# Substitutions in a minibinder modelled against an 8-oxo-dGTP diphosphatase

Target, an 8-oxo-dGTP diphosphatase from Myxococcia (possibly a single domain): MRAVSEATLVVVGLVAHGDDRDGAPTWVVTRRGEDTHLPGAWELPGGKVEPGEQPEQALARELHEELGVTLESAAPITFSWHAYPERTVLILFYAVGLSHESPPPTARVAKELRLLNREELLKLEMPPANAPFMRWLENQLP

Starting binder, 75 residues: RLSSSFDSYFAMLEFEMEQARRSGDEEEMGHLYFILRALSAAVDQSDLDDEERRRLRRRAASLQQFYENFLRERQ

This is the structural model for those sequences.
């Protein structure tokens, strides 16, 4: 007998904001506080999709709550999954464009916020669930 | 926007399931099946108009059939 696993849907955003000194795009990462160990505590902003939401709606809501920003566009990048004893977690990764009228991102929930370019992102220690995203990032032109 | 991100994720899943079929990777195919179930549930729970929901349900059903065919070919 095949049982249907429960699934939790999570959305995360690669949120574009600003450039580095060389004009390369930079993106938002945040660091969780007390459940964080050195290093590898950095993560992409996002959260669970609630009943009755489309994934893009959930992403907009979570980014507003966590960063105070206004989402204008979200383009699918890749997905990841993790099987836990009770459920499968599906993570949807989006490339996010902010409204030009959006306030700048601030750390409204997390302890720290940084703007990192591609090379800096690739050096972060991220949870294993981010492996498909990291592979995608490796294949993007600098 | 009008172009649902569901279409993009289904297209990615379709590609990955075809790759798993070609390689005979039963473990990967099983993982992709759980992804299919999660995406299908998300479609059912989302605030989509009826036409878009029906279209995405058909897309999911095609992948369900693809998976079932894969299992039969392996028996």
């Amino acid at each position: 007998m095949r049982a249907v696993s429960e699934a939790t849907l999570v959305v995360v955003g690669l949120v574009a904001h600003g450039d580095d000194r060389d004009g390369a795009p930079t993106w938002v990462v945040t660091r969780r506080g007390e459940d964080t160990h050195l290093p590898g505590a950095w993560e992409l902003p996002g959260g669970k999709v609630e009943p009755g939401e489309q994934p893009e709606q959930a992403l907009a809501r979570e980014l507003h709550e966590e960063l105070g920003v206004t989402l204008e566009s979200a383009a699918p990048i890749t997905f990841s999954w993790h099987a836990y004893p009770e459920r499968t977690v599906l993570i949807l990764f989006y490339a996010v464009g902010l409204s030009h009228e959006s306030p700048p991102p601030t750390a409204r929930v997390a302890k720290e916020l940084r703007l990192l370019n591609r090379e800096e992102l690739l050096k972060l220690e991220m949870p294993p669930a981010n492996a498909p995203f990291m592979r995608w990032l490796e294949n993007q032109l600098p | 926007r009008l172009s649902s991100s569901f279409d993009s994720y289904f297209a990615m899943l379709e590609f990955e399931m075809e790759q798993a079929r070609r390689s005979g990777d039963e473990e990967e195919m099983g993982h992709l099946y759980f992804i299919l179930r999660a995406l299908s549930a998300a479609v059912d729970q989302s605030d989509l108009d009826d036409e878009e929901r029906r279209r995405l349900r058909r897309r999911a059903a095609s992948l369900q059939q693809f998976y079932e065919n894969f299992l039969r070919e392996r028996q």

The target site comprised a largely hydrophobic strand surface (including P76, F79, W81, L90, L92 and Y94), the V49–Q54 loop, and the adjoining helical residues P55 and E56. The binder met it with helix 1, helix 2 and the loop after helix 2. All structures and binding effects below were computed, not measured. Each step was compared with the parent, the best design at that point.

## Helices 1 and 2 at the strand surface

In step 1, S8A left predicted binding essentially unchanged and was not kept. Alanine lay against target P76 as serine had, suggesting that the hydroxyl added little. Binder S5 lost its own contact with P76.

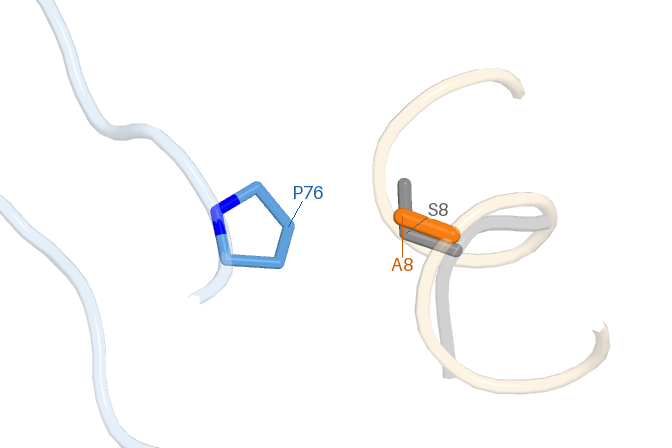
S8A beside target P76, with the old side chain gray, the new one orange and target residues blue. Here and below, any dashes link polar atoms that lie close in one sampled model; some don't hold up in repeat predictions, and the text doesn't count them.

Step 2, S5G with L48V, ranked worse. Binder S5 had hydrogen-bonded to target E56 and Y94, while binder L48 had rested on target Q54. The variant could not be placed reliably, and the two effects could not be separated.

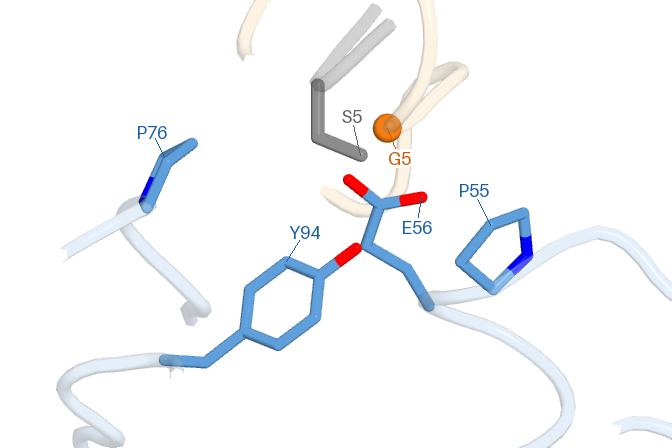
S5G with target P55, E56, P76 and Y94.

Step 3 combined H31E and A42Q, was predicted to strengthen binding greatly, and supplied the new parent. Glutamate retained histidine's contact with target W81. Where alanine had only grazed target L9, glutamine lay against it and hydrogen-bonded to the target's E53 backbone. Binder D47 also gained a backbone hydrogen bond to target G52. A longer side chain with a polar tip plausibly suited this junction of strand and loop, although neither substitution was tested alone.

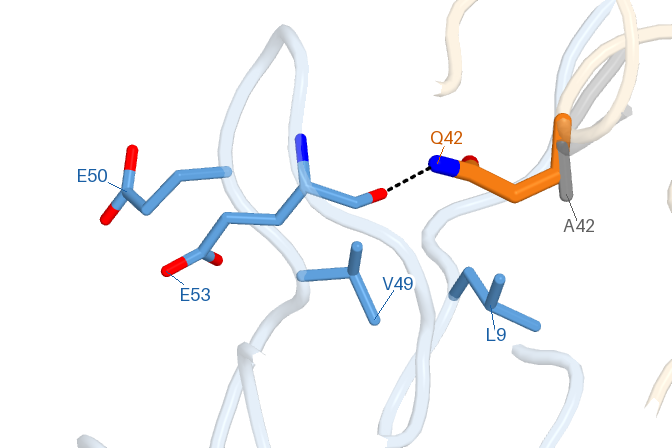
A42Q with target L9, V49, E50 and E53.

S5D with L13F, step 4, was strongly disfavored by the calculation and gave no dependable pose. Aspartate may have been repelled by target E56, serine's hydrogen-bond partner. Alternatively, phenylalanine may have been too bulky where leucine had only brushed target F79.

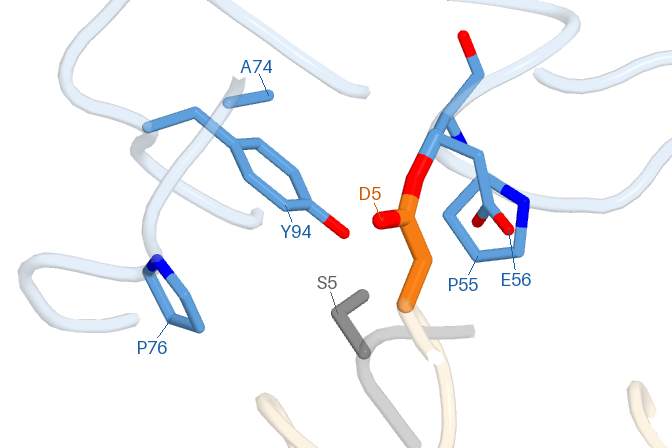
S5D with target P55, E56, A74, P76 and Y94.

In step 5, E31Q with Q42A ranked far worse. Binder residue 31 still touched target W81, but alanine at 42 gave up the hydrogen bond to target E53 and most of the contact with target L9. Binder I35 and S46 also lost packing against target L90 and Q54, respectively. This implicated the loss of Q42, without excluding a role for the charge at 31.

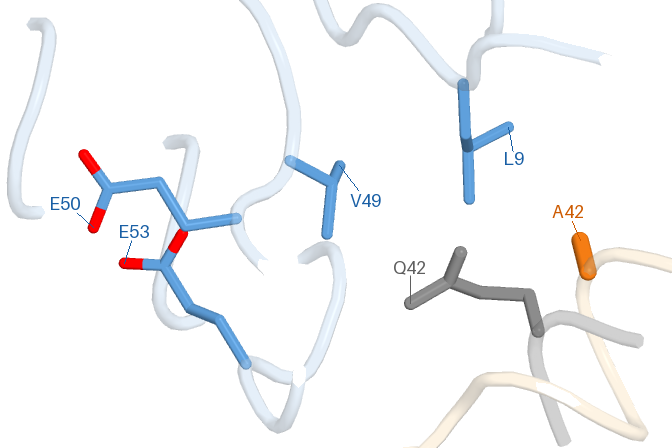
Q42A with target L9, V49, E50 and E53.

Step 6, Y9F with E31I, ranked level with the parent and was not kept. Phenylalanine preserved tyrosine's contacts with target P76, F79, L92 and Y94 but lacked its hydrogen bond to the target's F93 backbone. Isoleucine still met target W81. Unless the effects cancelled, neither the hydroxyl at 9 nor the charge at 31 was essential.

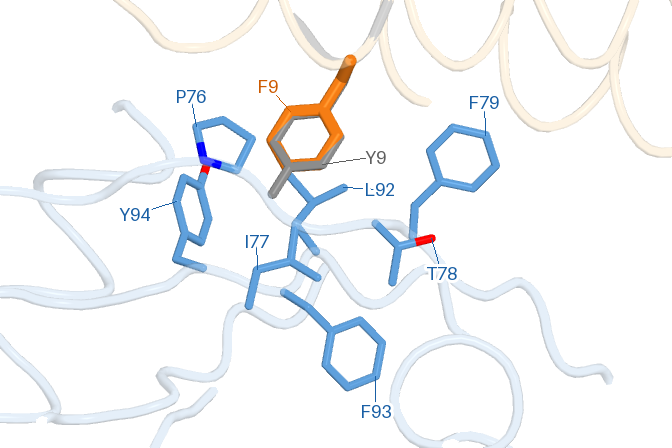
Y9F with target P76, I77, T78, F79, L92, F93 and Y94.

Y9S with L13V, step 7, was predicted to weaken binding sharply, and the binder's placement became uncertain. Serine probably could not fill the hydrophobic space that the ring had occupied. Shortening binder L13, which lay at the edge of target F79, may have contributed.

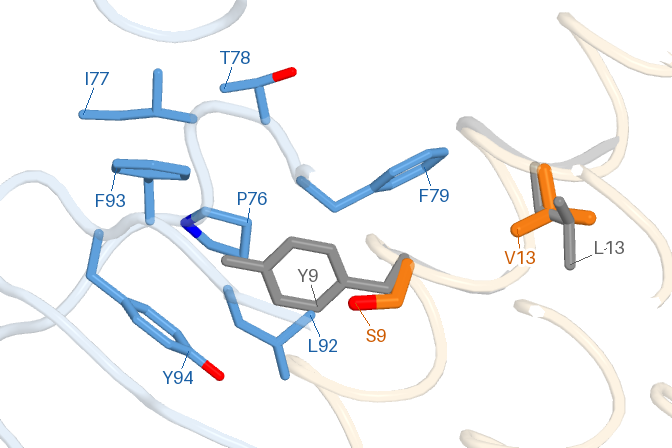
Y9S and L13V, laid onto the parent's pose, with target P76–F79 and L92–Y94.

In step 8, I35V with N69D was computed to be neutral and was not kept. Valine held target F79 and W81 but no longer reached L90, and binder residue 69 made no persistent target contact in either form. Binder S46 and D47 lost hydrogen bonds to the target loop without an evident net cost.

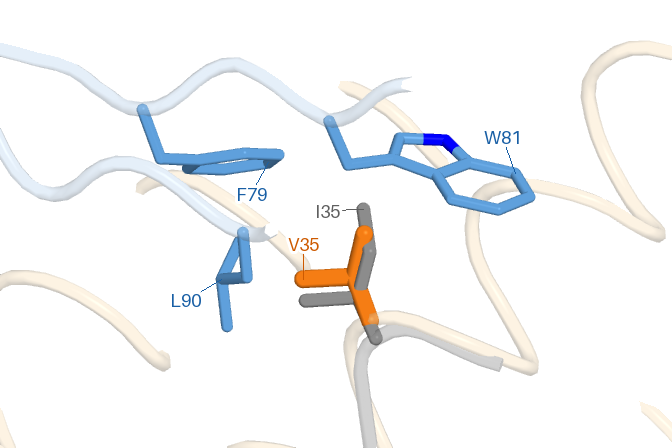
I35V with target F79, W81 and L90.

## The binder loop and the edges of the interface

D47T, step 9, was inferior by the score. The aspartate's backbone had hydrogen-bonded to target G52 and Q54, whereas threonine only skimmed Q54. Binder Q42, Q45 and S46 also lost hydrogen bonds to the target loop. The β-branched threonine may have disfavored the local backbone shape that aligned these groups.

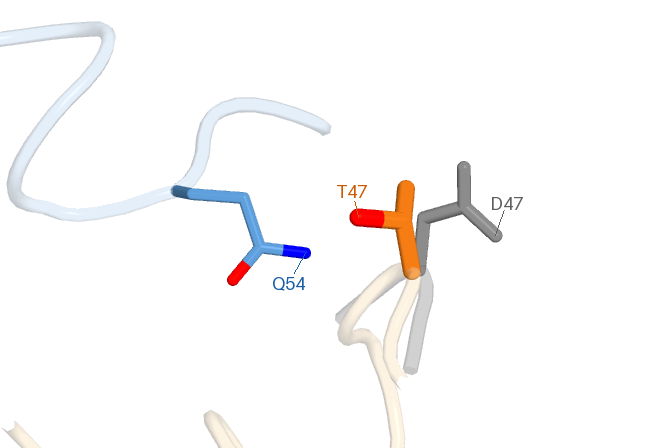
D47T with target Q54, the old binder laid onto the new pose.

In step 10, F34N was strongly favored by the calculation and was carried forward. Phenylalanine had touched target A7, W81 and T88. Asparagine retained only W81, while binder L39 gained contact with target L92. Removing a bulky ring at the edge may have let helix 2 settle better, although the contacts alone did not explain so large a gain.

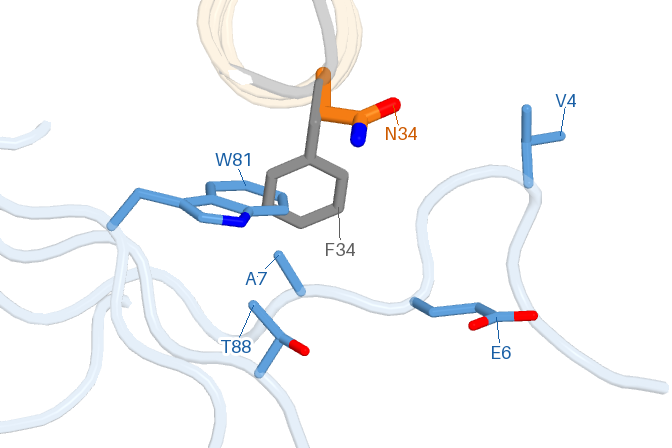
F34N with target V4, E6, A7, W81 and T88.

Step 11, E16R, produced no appreciable change in rank and was not kept. Arginine lay along target F79, which glutamate had scarcely reached. Arginine can pair well with aromatic rings, but the added contact brought no predicted benefit here.

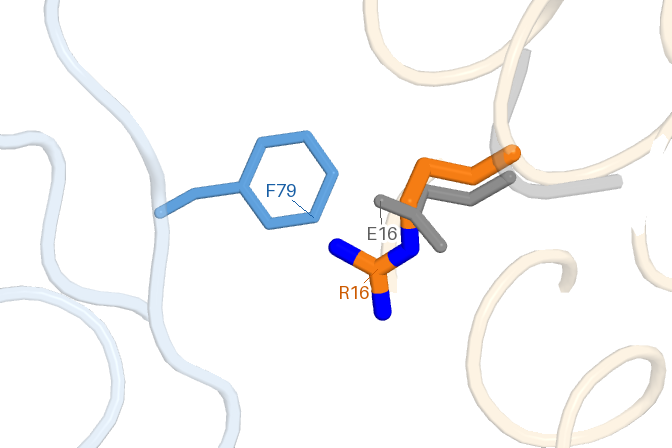
E16R with target F79.

D49T, step 12, was computed to be unfavorable. Neither side chain touched the target consistently. Elsewhere, binder L2 traded target S73 for Q54, and binder S5 and L39 lost packing against target Y94 and L92, respectively. An indirect effect through the binder's loop conformation was possible but not established.

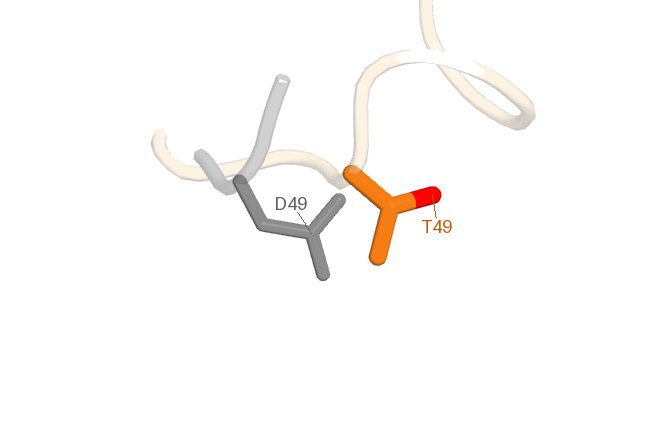
D49T, with no target residue close enough to be drawn.

Step 13, L2Q with Q45T, ranked about the same as the parent, which was retained. Glutamine at 2 gave up leucine's contacts with target E56, L71 and S73, and threonine at 45 lost the backbone hydrogen bond to target G52. These peripheral interactions appeared dispensable.

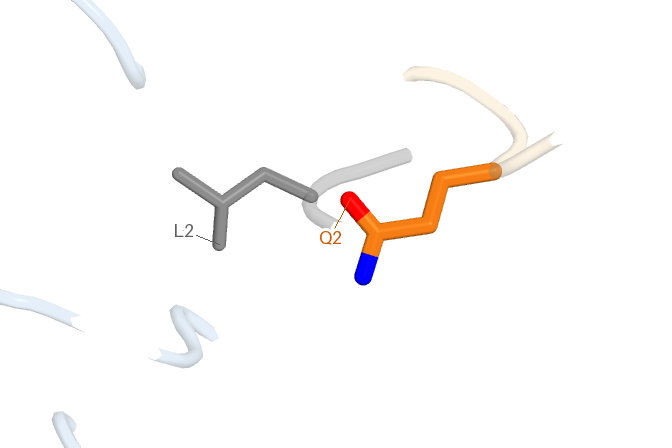
L2Q, the old binder laid onto the new pose, with no target residue close enough to be drawn.

## Helix 1 positions 5 and 9, with partners in helix 2

S5Y with A38Q, step 14, ranked far worse and yielded no trustworthy complex. Binder S5 had sat against target E56, P76 and Y94, and binder A38 just within reach of target A7, W81 and L90. Both replacements were much larger, so crowding at either position was plausible.

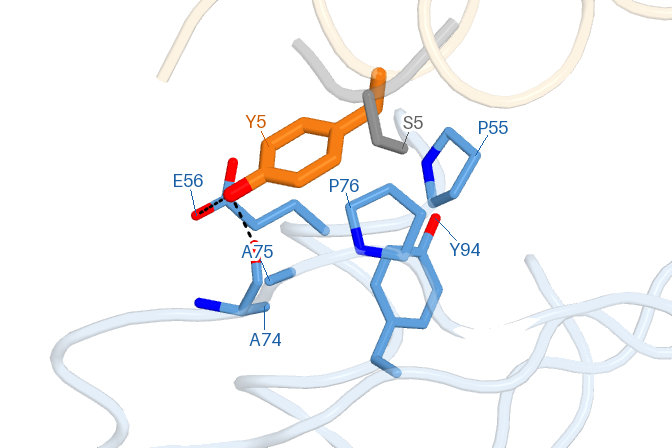
S5Y with target P55, E56, A74, A75, P76 and Y94.

In step 15, Y9M with A41V was markedly inferior by the score, and the pose was unresolved. Binder A41 had made no lasting target contact, which directed suspicion to position 9. Methionine, though hydrophobic, may have lacked the flat, rigid shape needed among target P76, F79, L92 and Y94.

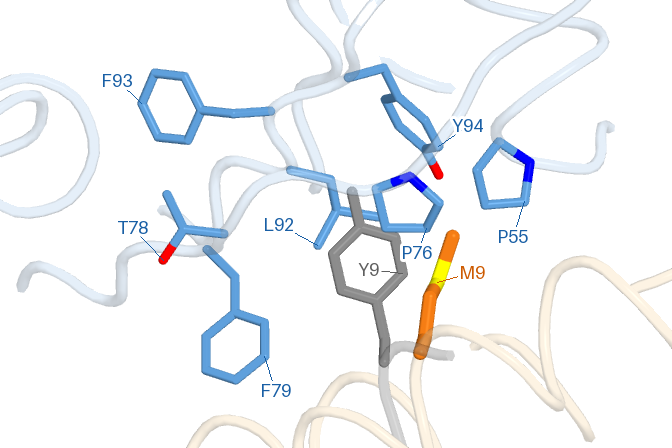
Y9M with target P55, P76, T78, F79, L92, F93 and Y94.

Step 16, Y9A with A41S, was predicted to weaken binding greatly, again without a reliable placement. Alanine would have left most of the tyrosine's space empty. Every non-aromatic replacement at 9 had thus ranked far worse, though each came with a second substitution.

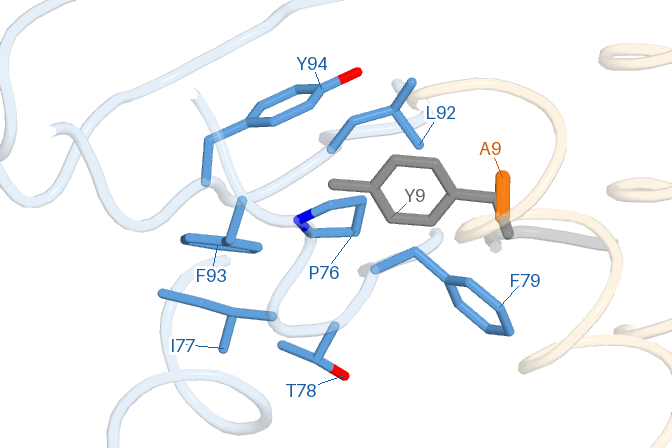
Y9A, laid onto the parent's pose, with target P76–F79 and L92–Y94.

S5G with I35V, step 17, ranked better and was adopted. Glycine kept the backbone hydrogen bond to target E56 while shedding serine's side-chain contacts. Valine matched isoleucine's contacts with target F79, W81 and L90, and binder Q42 gained contact with target P55. Slightly smaller residues may have allowed a closer fit, but neither could be credited alone. The loss in step 2 may therefore have reflected L48V or the different parent.

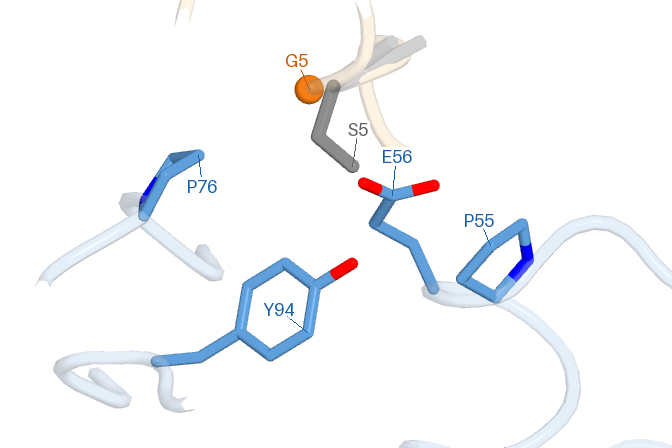
S5G with target P55, E56, P76 and Y94.

## The interface as a whole

The best design came from step 17 and carried S5G, H31E, F34N, I35V and A42Q. It ranked far better than the starting binder, and its interface was predicted with confidence.

Final sequence: RLSSGFDSYFAMLEFEMEQARRSGDEEEMGELYNVLRALSAQVDQSDLDDEERRRLRRRAASLQQFYENFLRERQ

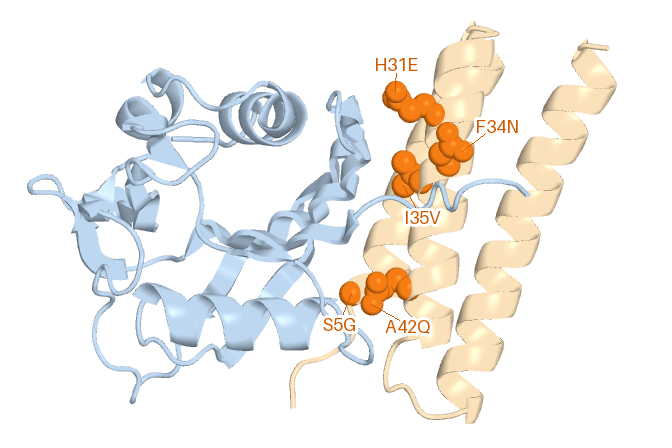
The final complex, with the target pale blue, the binder pale orange and side chains that differ from the start as orange spheres.

On the strand surface, the predictions favored an aromatic ring at binder position 9, tyrosine or phenylalanine, set against target P76, F79, L92 and Y94. They also favored a branched aliphatic residue at 35 against target F79, W81 and L90, and asparagine over phenylalanine at 34. Binder M12 and L39 added hydrophobic contacts but were never varied, while position 31 appeared tolerant.

Near the target loop and helix, the preferred designs had glutamine at 42 reaching the target's E53 backbone, aspartate at 47 and 49, and glycine or serine at 5 with its backbone bonded to target E56. The calculations argued against threonine at 47 or 49. From paired substitutions only, they also argued against non-aromatic residues at 9, alanine at 42, and acidic or bulky side chains at 5.